Recognition of elongation factor Tu by a nanobody

This site on elongation factor Tu from Gammaproteobacteria poses a problem of mixed chemistry. Its strands and loops present aliphatic side chains alongside carboxylates and backbone polar groups, so a partner must cover the nonpolar surface without stranding groups that need hydrogen bonds.

The target, possibly a single domain of the protein: MSFTILAEVEVIKVEHKDCLARFASGARPTISYKGLEVSGSSFASCAINLGDVEEAFPGDKLEIEIGFLNPELHESLMYVGLEFGLYAGPWMIAKGTVSLLSNSI

The starting binder, a 114-residue nanobody: QVQLVETGGGLVQPGGSLRLSCTASGFTSSNPTMTWYRQAPGKQRELVAVIFSEDGRTNYTDSVRGRFTISRDNTKNMVYLQMNSLKPEDTAVYYCNVLGSRSWGQGTQVTVSS

Co-folded model of the target and the binder:
Amino acid sequence: MSFTILAEVEVIKVEHKDCLARFASGARPTISYKGLEVSGSSFASCAINLGDVEEAFPGDKLEIEIGFLNPELHESLMYVGLEFGLYAGPWMIAKGTVSLLSNSI
Amino acid sequence: QVQLVETGGGLVQPGGSLRLSCTASGFTSSNPTMTWYRQAPGKQRELVAVIFSEDGRTNYTDSVRGRFTISRDNTKNMVYLQMNSLKPEDTAVYYCNVLGSRSWGQGTQVTVSS
Repeated sequence: MSFTILAEVEVIKVEHKDCLARFASGARPTISYKGLEVSGSSFASCAINLGDVEEAFPGDKLEIEIGFLNPELHESLMYVGLEFGLYAGPWMIAKGTVSLLSNSI
Repeated sequence: QVQLVETGGGLVQPGGSLRLSCTASGFTSSNPTMTWYRQAPGKQRELVAVIFSEDGRTNYTDSVRGRFTISRDNTKNMVYLQMNSLKPEDTAVYYCNVLGSRSWGQGTQVTVSS
């Protein structure tokens, strides 16, 4: 993964017994944001890195690093202040805002 | 436990330069994402610069871009912030951080005054 962002996220409680998603480093949720026009999950796949924290819980607000399976697509679309959602299947498990991007200008 | 020690702050005239240093220990990652934040009196702590874990790329907030440079020495677990062309609005306590750490150092005071 060659494109990475730093983002402030808030972890969301999913009130569904079938949702077993955990917000932990190495998880691979899908991302959604305005301007991302994809129909396949692989284009929206990302990997979260919480740094020195293993897991975050609903209500937690924290800065995380996000990498992407398809980095060139996201690099062309994302910018500081962009709002996004992270999903485990149909459930939003976090919402966030881009703080900084790995690309230098 | 992550421990952070910031040094290198001081009093400087506008247009001057300072180099801040951060010693970080107690983290588990071999190449963690490191950040600099600052906090002016009566304001919230704000992000200033980042150096990313994956490929060591850097980025900055618009207010410091072109004036500040973050760098690191992985062999010494040191992170630096070179601050050039300092302005009075850069006056703040500066903190480094390891991504995911809930611990903060005491910070280092930078005061830019004419």

Residues are numbered sequentially along each chain, with no antibody scheme. All structures and outcomes here come from structure prediction, and no binding has been measured.

At the outset, the binder's CDR1 hydrogen-bonds to target D52 and E65, while CDR2 and the framework cover a patch around target L6 and L100. Binder L99 in CDR3 lies against the target strand bearing E63 to E65. Each candidate is compared with the parent sequence, the best design up to that point.

1. With G100P in CDR3, binding is expected to decrease relative to the parent sequence. Glycine only grazes target L50, D52 and V53, whereas the proline ring rests against L50, V53 and L62, and binder S101 gains a backbone hydrogen bond to target E63. CDR2, however, loses its hydrogen bond from S53 to target E65 and its contacts with target T4 and S102. The local gain may come at the cost of fit elsewhere. The edit is not kept.

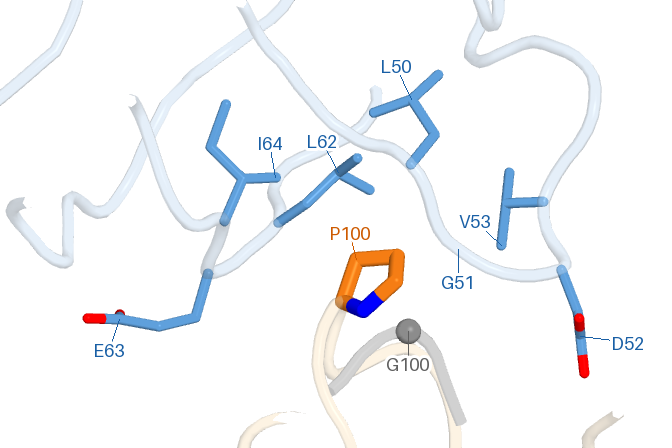
G100P beside target L50, V53 and L62, with the old side chain in gray, the new one in orange and target residues in blue. Here and below, any dashes link polar atoms that lie close in one sampled model; the description keeps to bonds found in a majority of the models.

2. The prediction is that L99N, also in CDR3, weakens binding. Leucine touches target L6, G51, E63, I64 and E65 and pairs its backbone with that of D52. Asparagine trades all this for hydrogen bonds to the backbone of target N49 and E65. Although binder G100 gains a backbone bond to target E63, the polar contacts apparently do not repay the lost nonpolar burial. The starting design remains the parent sequence.

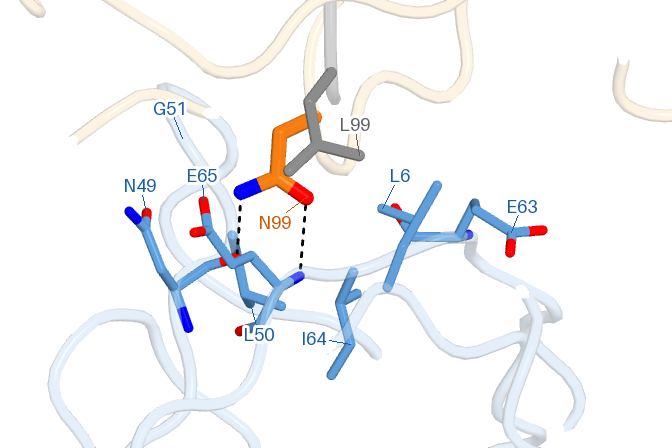
L99N near target L6, N49, E63 and E65.

3. For L99N + G100P, the computed result is that binding improves. Binder N99 now hydrogen-bonds to the backbone of target E63, and P100 reaches target I64 as well as L50, V53 and L62. Binder R102 adds a bond to the backbone of target E55. Since each edit is unfavorable alone, the benefit belongs to the pair. Plausibly, replacing leucine lets the ring settle beside I64, while proline supplies the nonpolar contact that asparagine lacks. Both edits are carried forward.

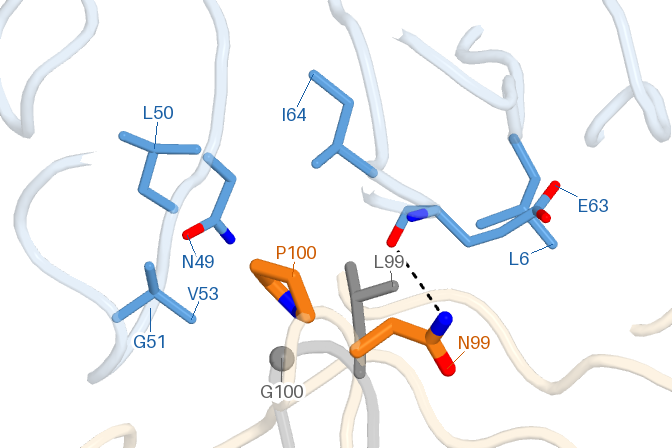
L99N + G100P among target L50, V53, E63 and I64.

4. Once G26E + R57F is introduced, binding is expected to fall sharply. In the parent sequence, G26 of CDR1 sits at the margin of target D52, and R57 of CDR2 contacts target M1 and S102 and hydrogen-bonds to the backbone of S2. The candidate has no reliable modelled complex. Glutamate might repel D52, and phenylalanine cannot donate arginine's hydrogen bond, but the two effects cannot be separated. Neither edit is kept.

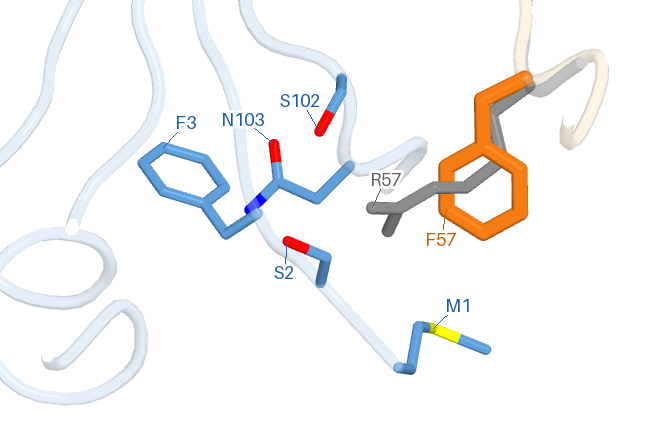
R57F laid onto the parent pose, near target M1, S2 and S102.

5. The model suggests that F27H + V50L greatly weakens binding. Binder F27 in CDR1 has only marginal contact with target D52, while V50 in CDR2 sits against target L6 and L100. No dependable placement emerges for the candidate. Leucine may crowd a patch that valine already fills, or histidine may disturb the CDR1 fold; either edit could be responsible. The parent sequence stands.

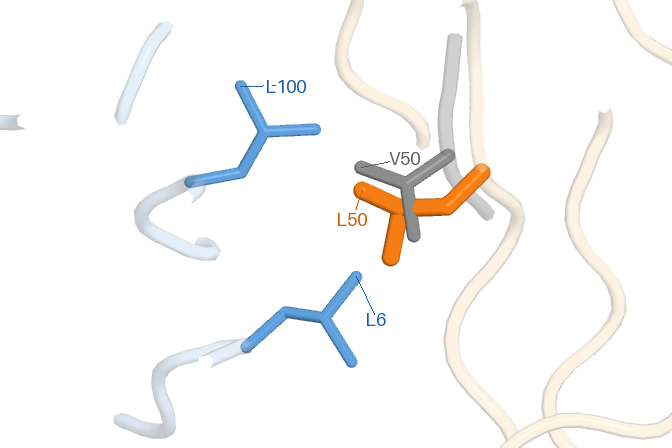
V50L beside target L6 and L100.

6. For P100S, predicted binding deteriorates severely. The proline being replaced covers target L50, V53, L62 and I64, and with serine the binder cannot be positioned with confidence. A small hydroxyl side chain suits this aliphatic cluster poorly and releases the backbone restraint of the ring, both of which probably matter. Proline is retained.

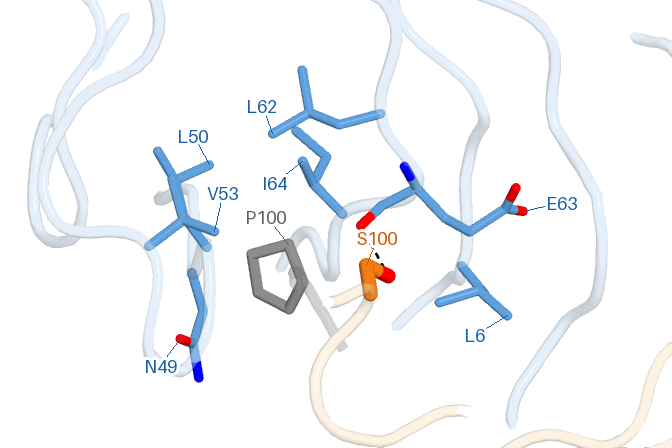
P100S near target L50, V53, L62 and I64.

7. With P100I + S101M, binding is expected to drop far below that of the parent sequence. The edits remove the ring from the same aliphatic cluster and enlarge a CDR3 serine that just brushes target V53. The resulting complex is too uncertain to interpret. Isoleucine is nonpolar, which hints that hydrophobicity alone cannot replace proline's shape, although the methionine confounds that inference. Both edits are dropped.

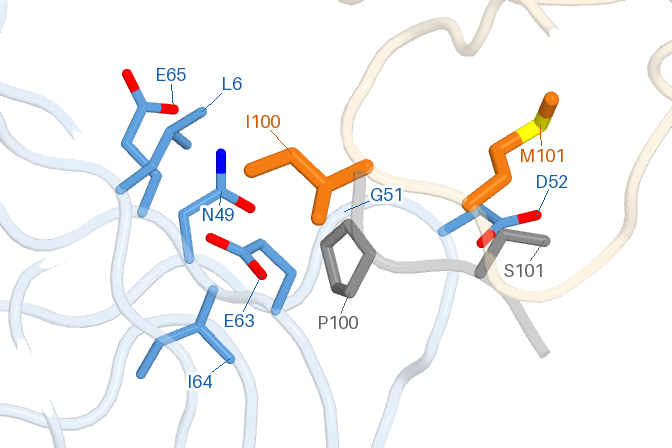
P100I + S101M near target D52, E63 and I64.

8. The prediction is that S53Q in CDR2 weakens binding considerably. Serine hydrogen-bonds to target E65 through both backbone and side chain, whereas glutamine only skims E65 and N49. Binder T33 comes to rest against E65, but F52 loses that residue, and binder P100 loses target L62 and I64. The longer side chain seems unable to reproduce the close geometry, loosening the fit as far away as CDR3. Serine stays.

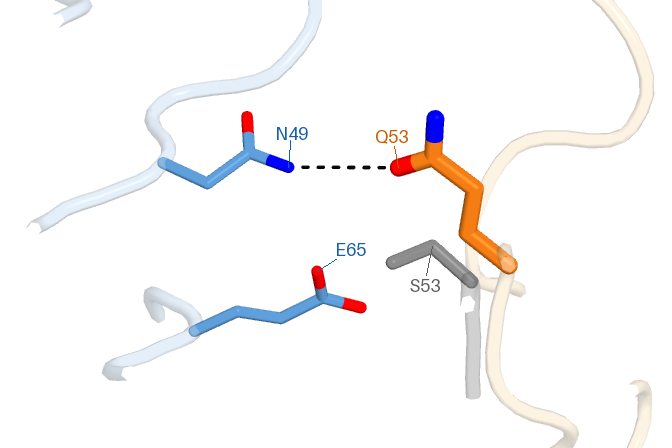
S53Q beside target N49 and E65.

9. For E54A in CDR2, the computed outcome is stronger binding. Glutamate hydrogen-bonds to target S2; alanine gives up that bond and makes one through its backbone to target E65. Binder F52 also gains contact with target L100. Removing a carboxylate near E65 may relieve repulsion and let the loop offer its backbone to that acid. This candidate becomes the parent sequence.

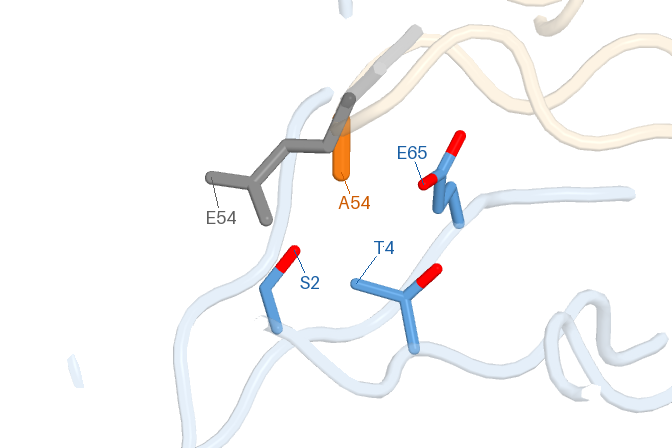
E54A near target S2, T4 and E65.

10. When D55N is made in CDR2, binding is expected to stay about level. Aspartate hydrogen-bonds to target S2, while asparagine bonds to the backbone of S2 and to both backbone and side chain of target S102. Binder T28 adds contact with target D52, but binder P100 loses target V53. These changes may offset each other, and neither extra hydrogen bonds nor removal of an acid guarantees a gain. The edit is not adopted.

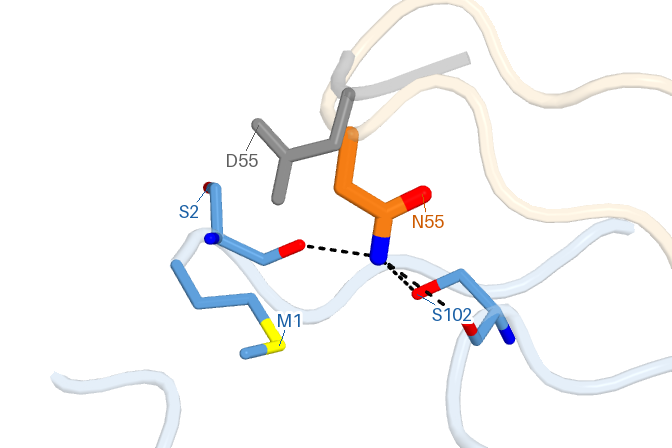
D55N near target M1, S2 and S102.

11. The model indicates that F52Y + P100N weakens binding drastically. Binder F52 in CDR2 is surrounded by target I5, L6, E65, L100, L101 and S102, and binder P100 covers the cluster around target L62. No trustworthy arrangement is found for the candidate. Each edit puts a polar group into a largely nonpolar contact, but because proline is lost too, the effect of tyrosine alone is unknown. The parent sequence is unchanged.

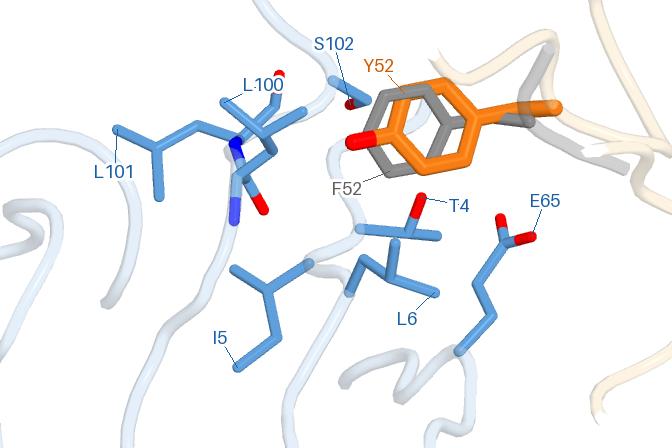
F52Y laid onto the parent pose, among target I5, L6, E65 and L100.

12. For S101N in CDR3, predicted binding improves. Serine lightly touches target V53, and asparagine makes no persistent contact with the target. The neighboring binder R102 exchanges its hydrogen bond to the backbone of target E55 for contact with target L62. The contacts do not clearly explain the gain, which may arise indirectly from loop conformation. The edit is carried forward.

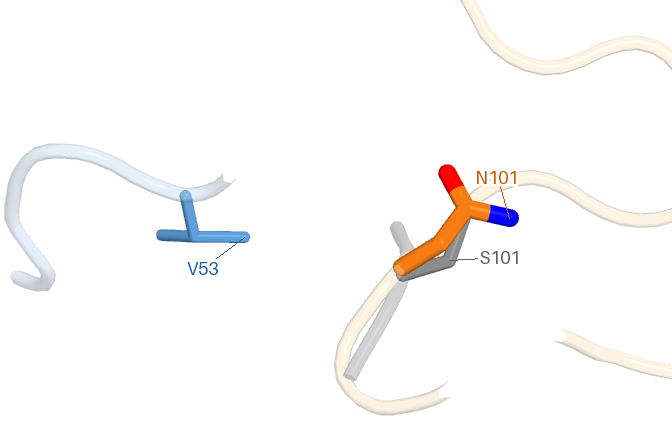
S101N beside target V53.

13. With P100R, binding is expected to decrease steeply. Proline's contacts with target L50, V53, L62 and I64 give way to a complex that cannot be modelled reliably. Target acids lie nearby, but the surface this position covers is aliphatic, and a long, flexible cation is probably a poor substitute for a compact ring. The edit is discarded.

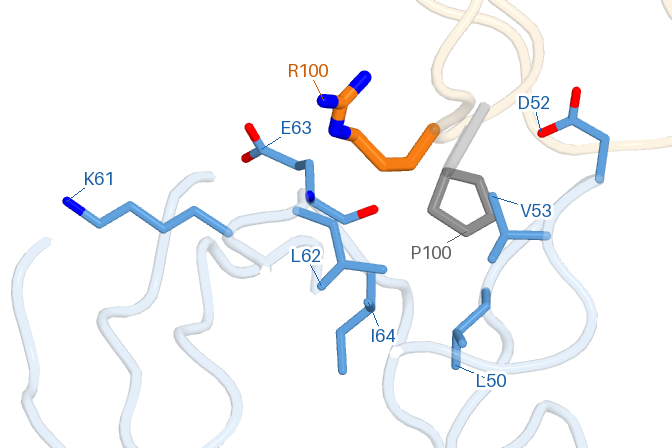
P100R near target L50, D52, V53, L62 and I64.

14. The prediction is that S29F + S53G weakens binding markedly. In CDR1, a serine at the fringe of target D52 becomes a phenylalanine lying against G51 and D52. In CDR2, glycine loses serine's backbone hydrogen bond to target E65. Binder Y37 also parts from target E63, and F52 from target L100. Glycine may loosen CDR2, or the new ring may displace the binder; the pair does not distinguish these possibilities. Neither edit is retained.

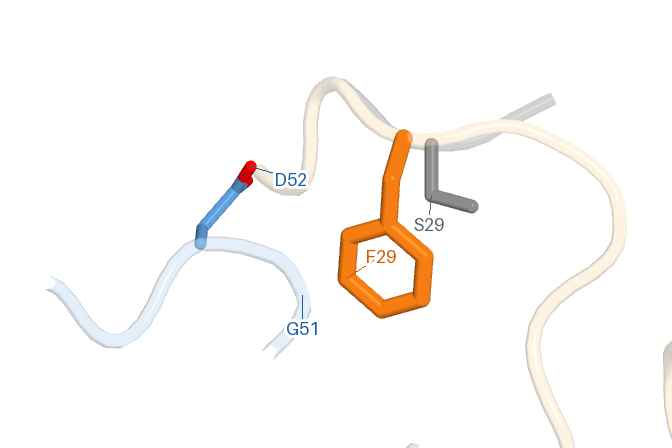
S29F beside target G51 and D52.

15. For N59F in CDR2, computed binding deteriorates greatly. Asparagine lies against target L100 and hydrogen-bonds to the backbone of target L101 and N103. With phenylalanine, the binder's placement becomes uncertain. An aromatic ring might suit the leucine, but it is bulkier and cannot satisfy those backbone groups, which probably explains the loss. Asparagine remains.

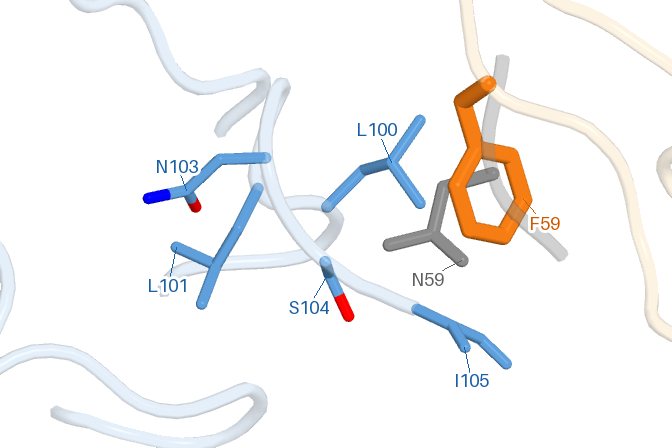
N59F near target L100, L101 and N103.

16. Once T33K is introduced in CDR1, binding is expected to decline substantially. Threonine hydrogen-bonds to target E65. Lysine instead lies along target E63, bonds to its backbone and makes a backbone bond to target D52, and the binder shifts. Binder R57 gains a salt bridge with E65, but T28 loses its bonds to D52 and Y37 its close contact with E63. Lysine's length appears to disrupt more than its charge can repay. The edit is not kept.

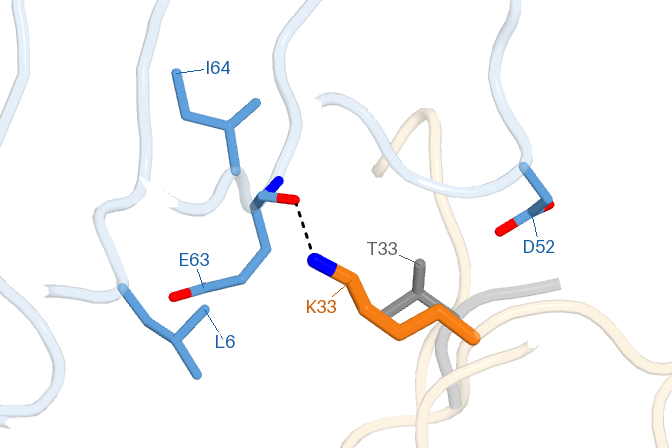
T33K near target D52, E63 and I64, with the old binder laid onto the new pose.

The best design is candidate 12, which carries E54A + L99N + G100P + S101N. It is predicted to bind far better than the starting design, and its interface is modelled with confidence.

Its sequence: QVQLVETGGGLVQPGGSLRLSCTASGFTSSNPTMTWYRQAPGKQRELVAVIFSADGRTNYTDSVRGRFTISRDNTKNMVYLQMNSLKPEDTAVYYCNVNPNRSWGQGTQVTVSS

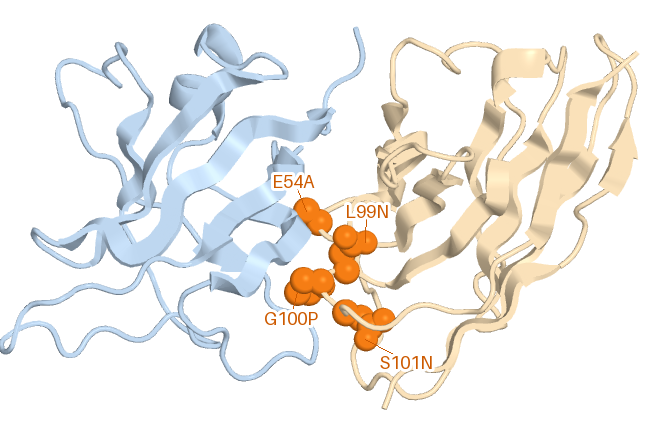
The final complex, with the target in pale blue, the binder in pale orange and side chains that differ from the start as orange spheres.

The predictions favor a binder that covers two nonpolar patches. The one around target L6 and L100 is served by binder L47, V50 and the aromatic F52, although their individual contributions are not isolated. The one formed by target L50, V53, L62 and I64 favors proline at binder position 100, provided it is paired with N99, which bonds to the backbone of target E63. Asparagine at binder position 101 appears to help indirectly, and in the final model binder R102 touches target L62 and forms a salt bridge with D60.

Around these patches, the predictions favor closely fitted hydrogen bonds. Binder T28 meets target D52, and Y37 meets E63. The small residues T33, S53 and A54 gather around target E65, the latter two using their backbones, while the amide of binder N59 engages the backbone of target L101 and N103. Binder position 55 accepts either aspartate or asparagine. The models argue against long side chains at binder positions 33 and 53, an acid at 54, an aromatic ring at 59, and separating N99 from P100.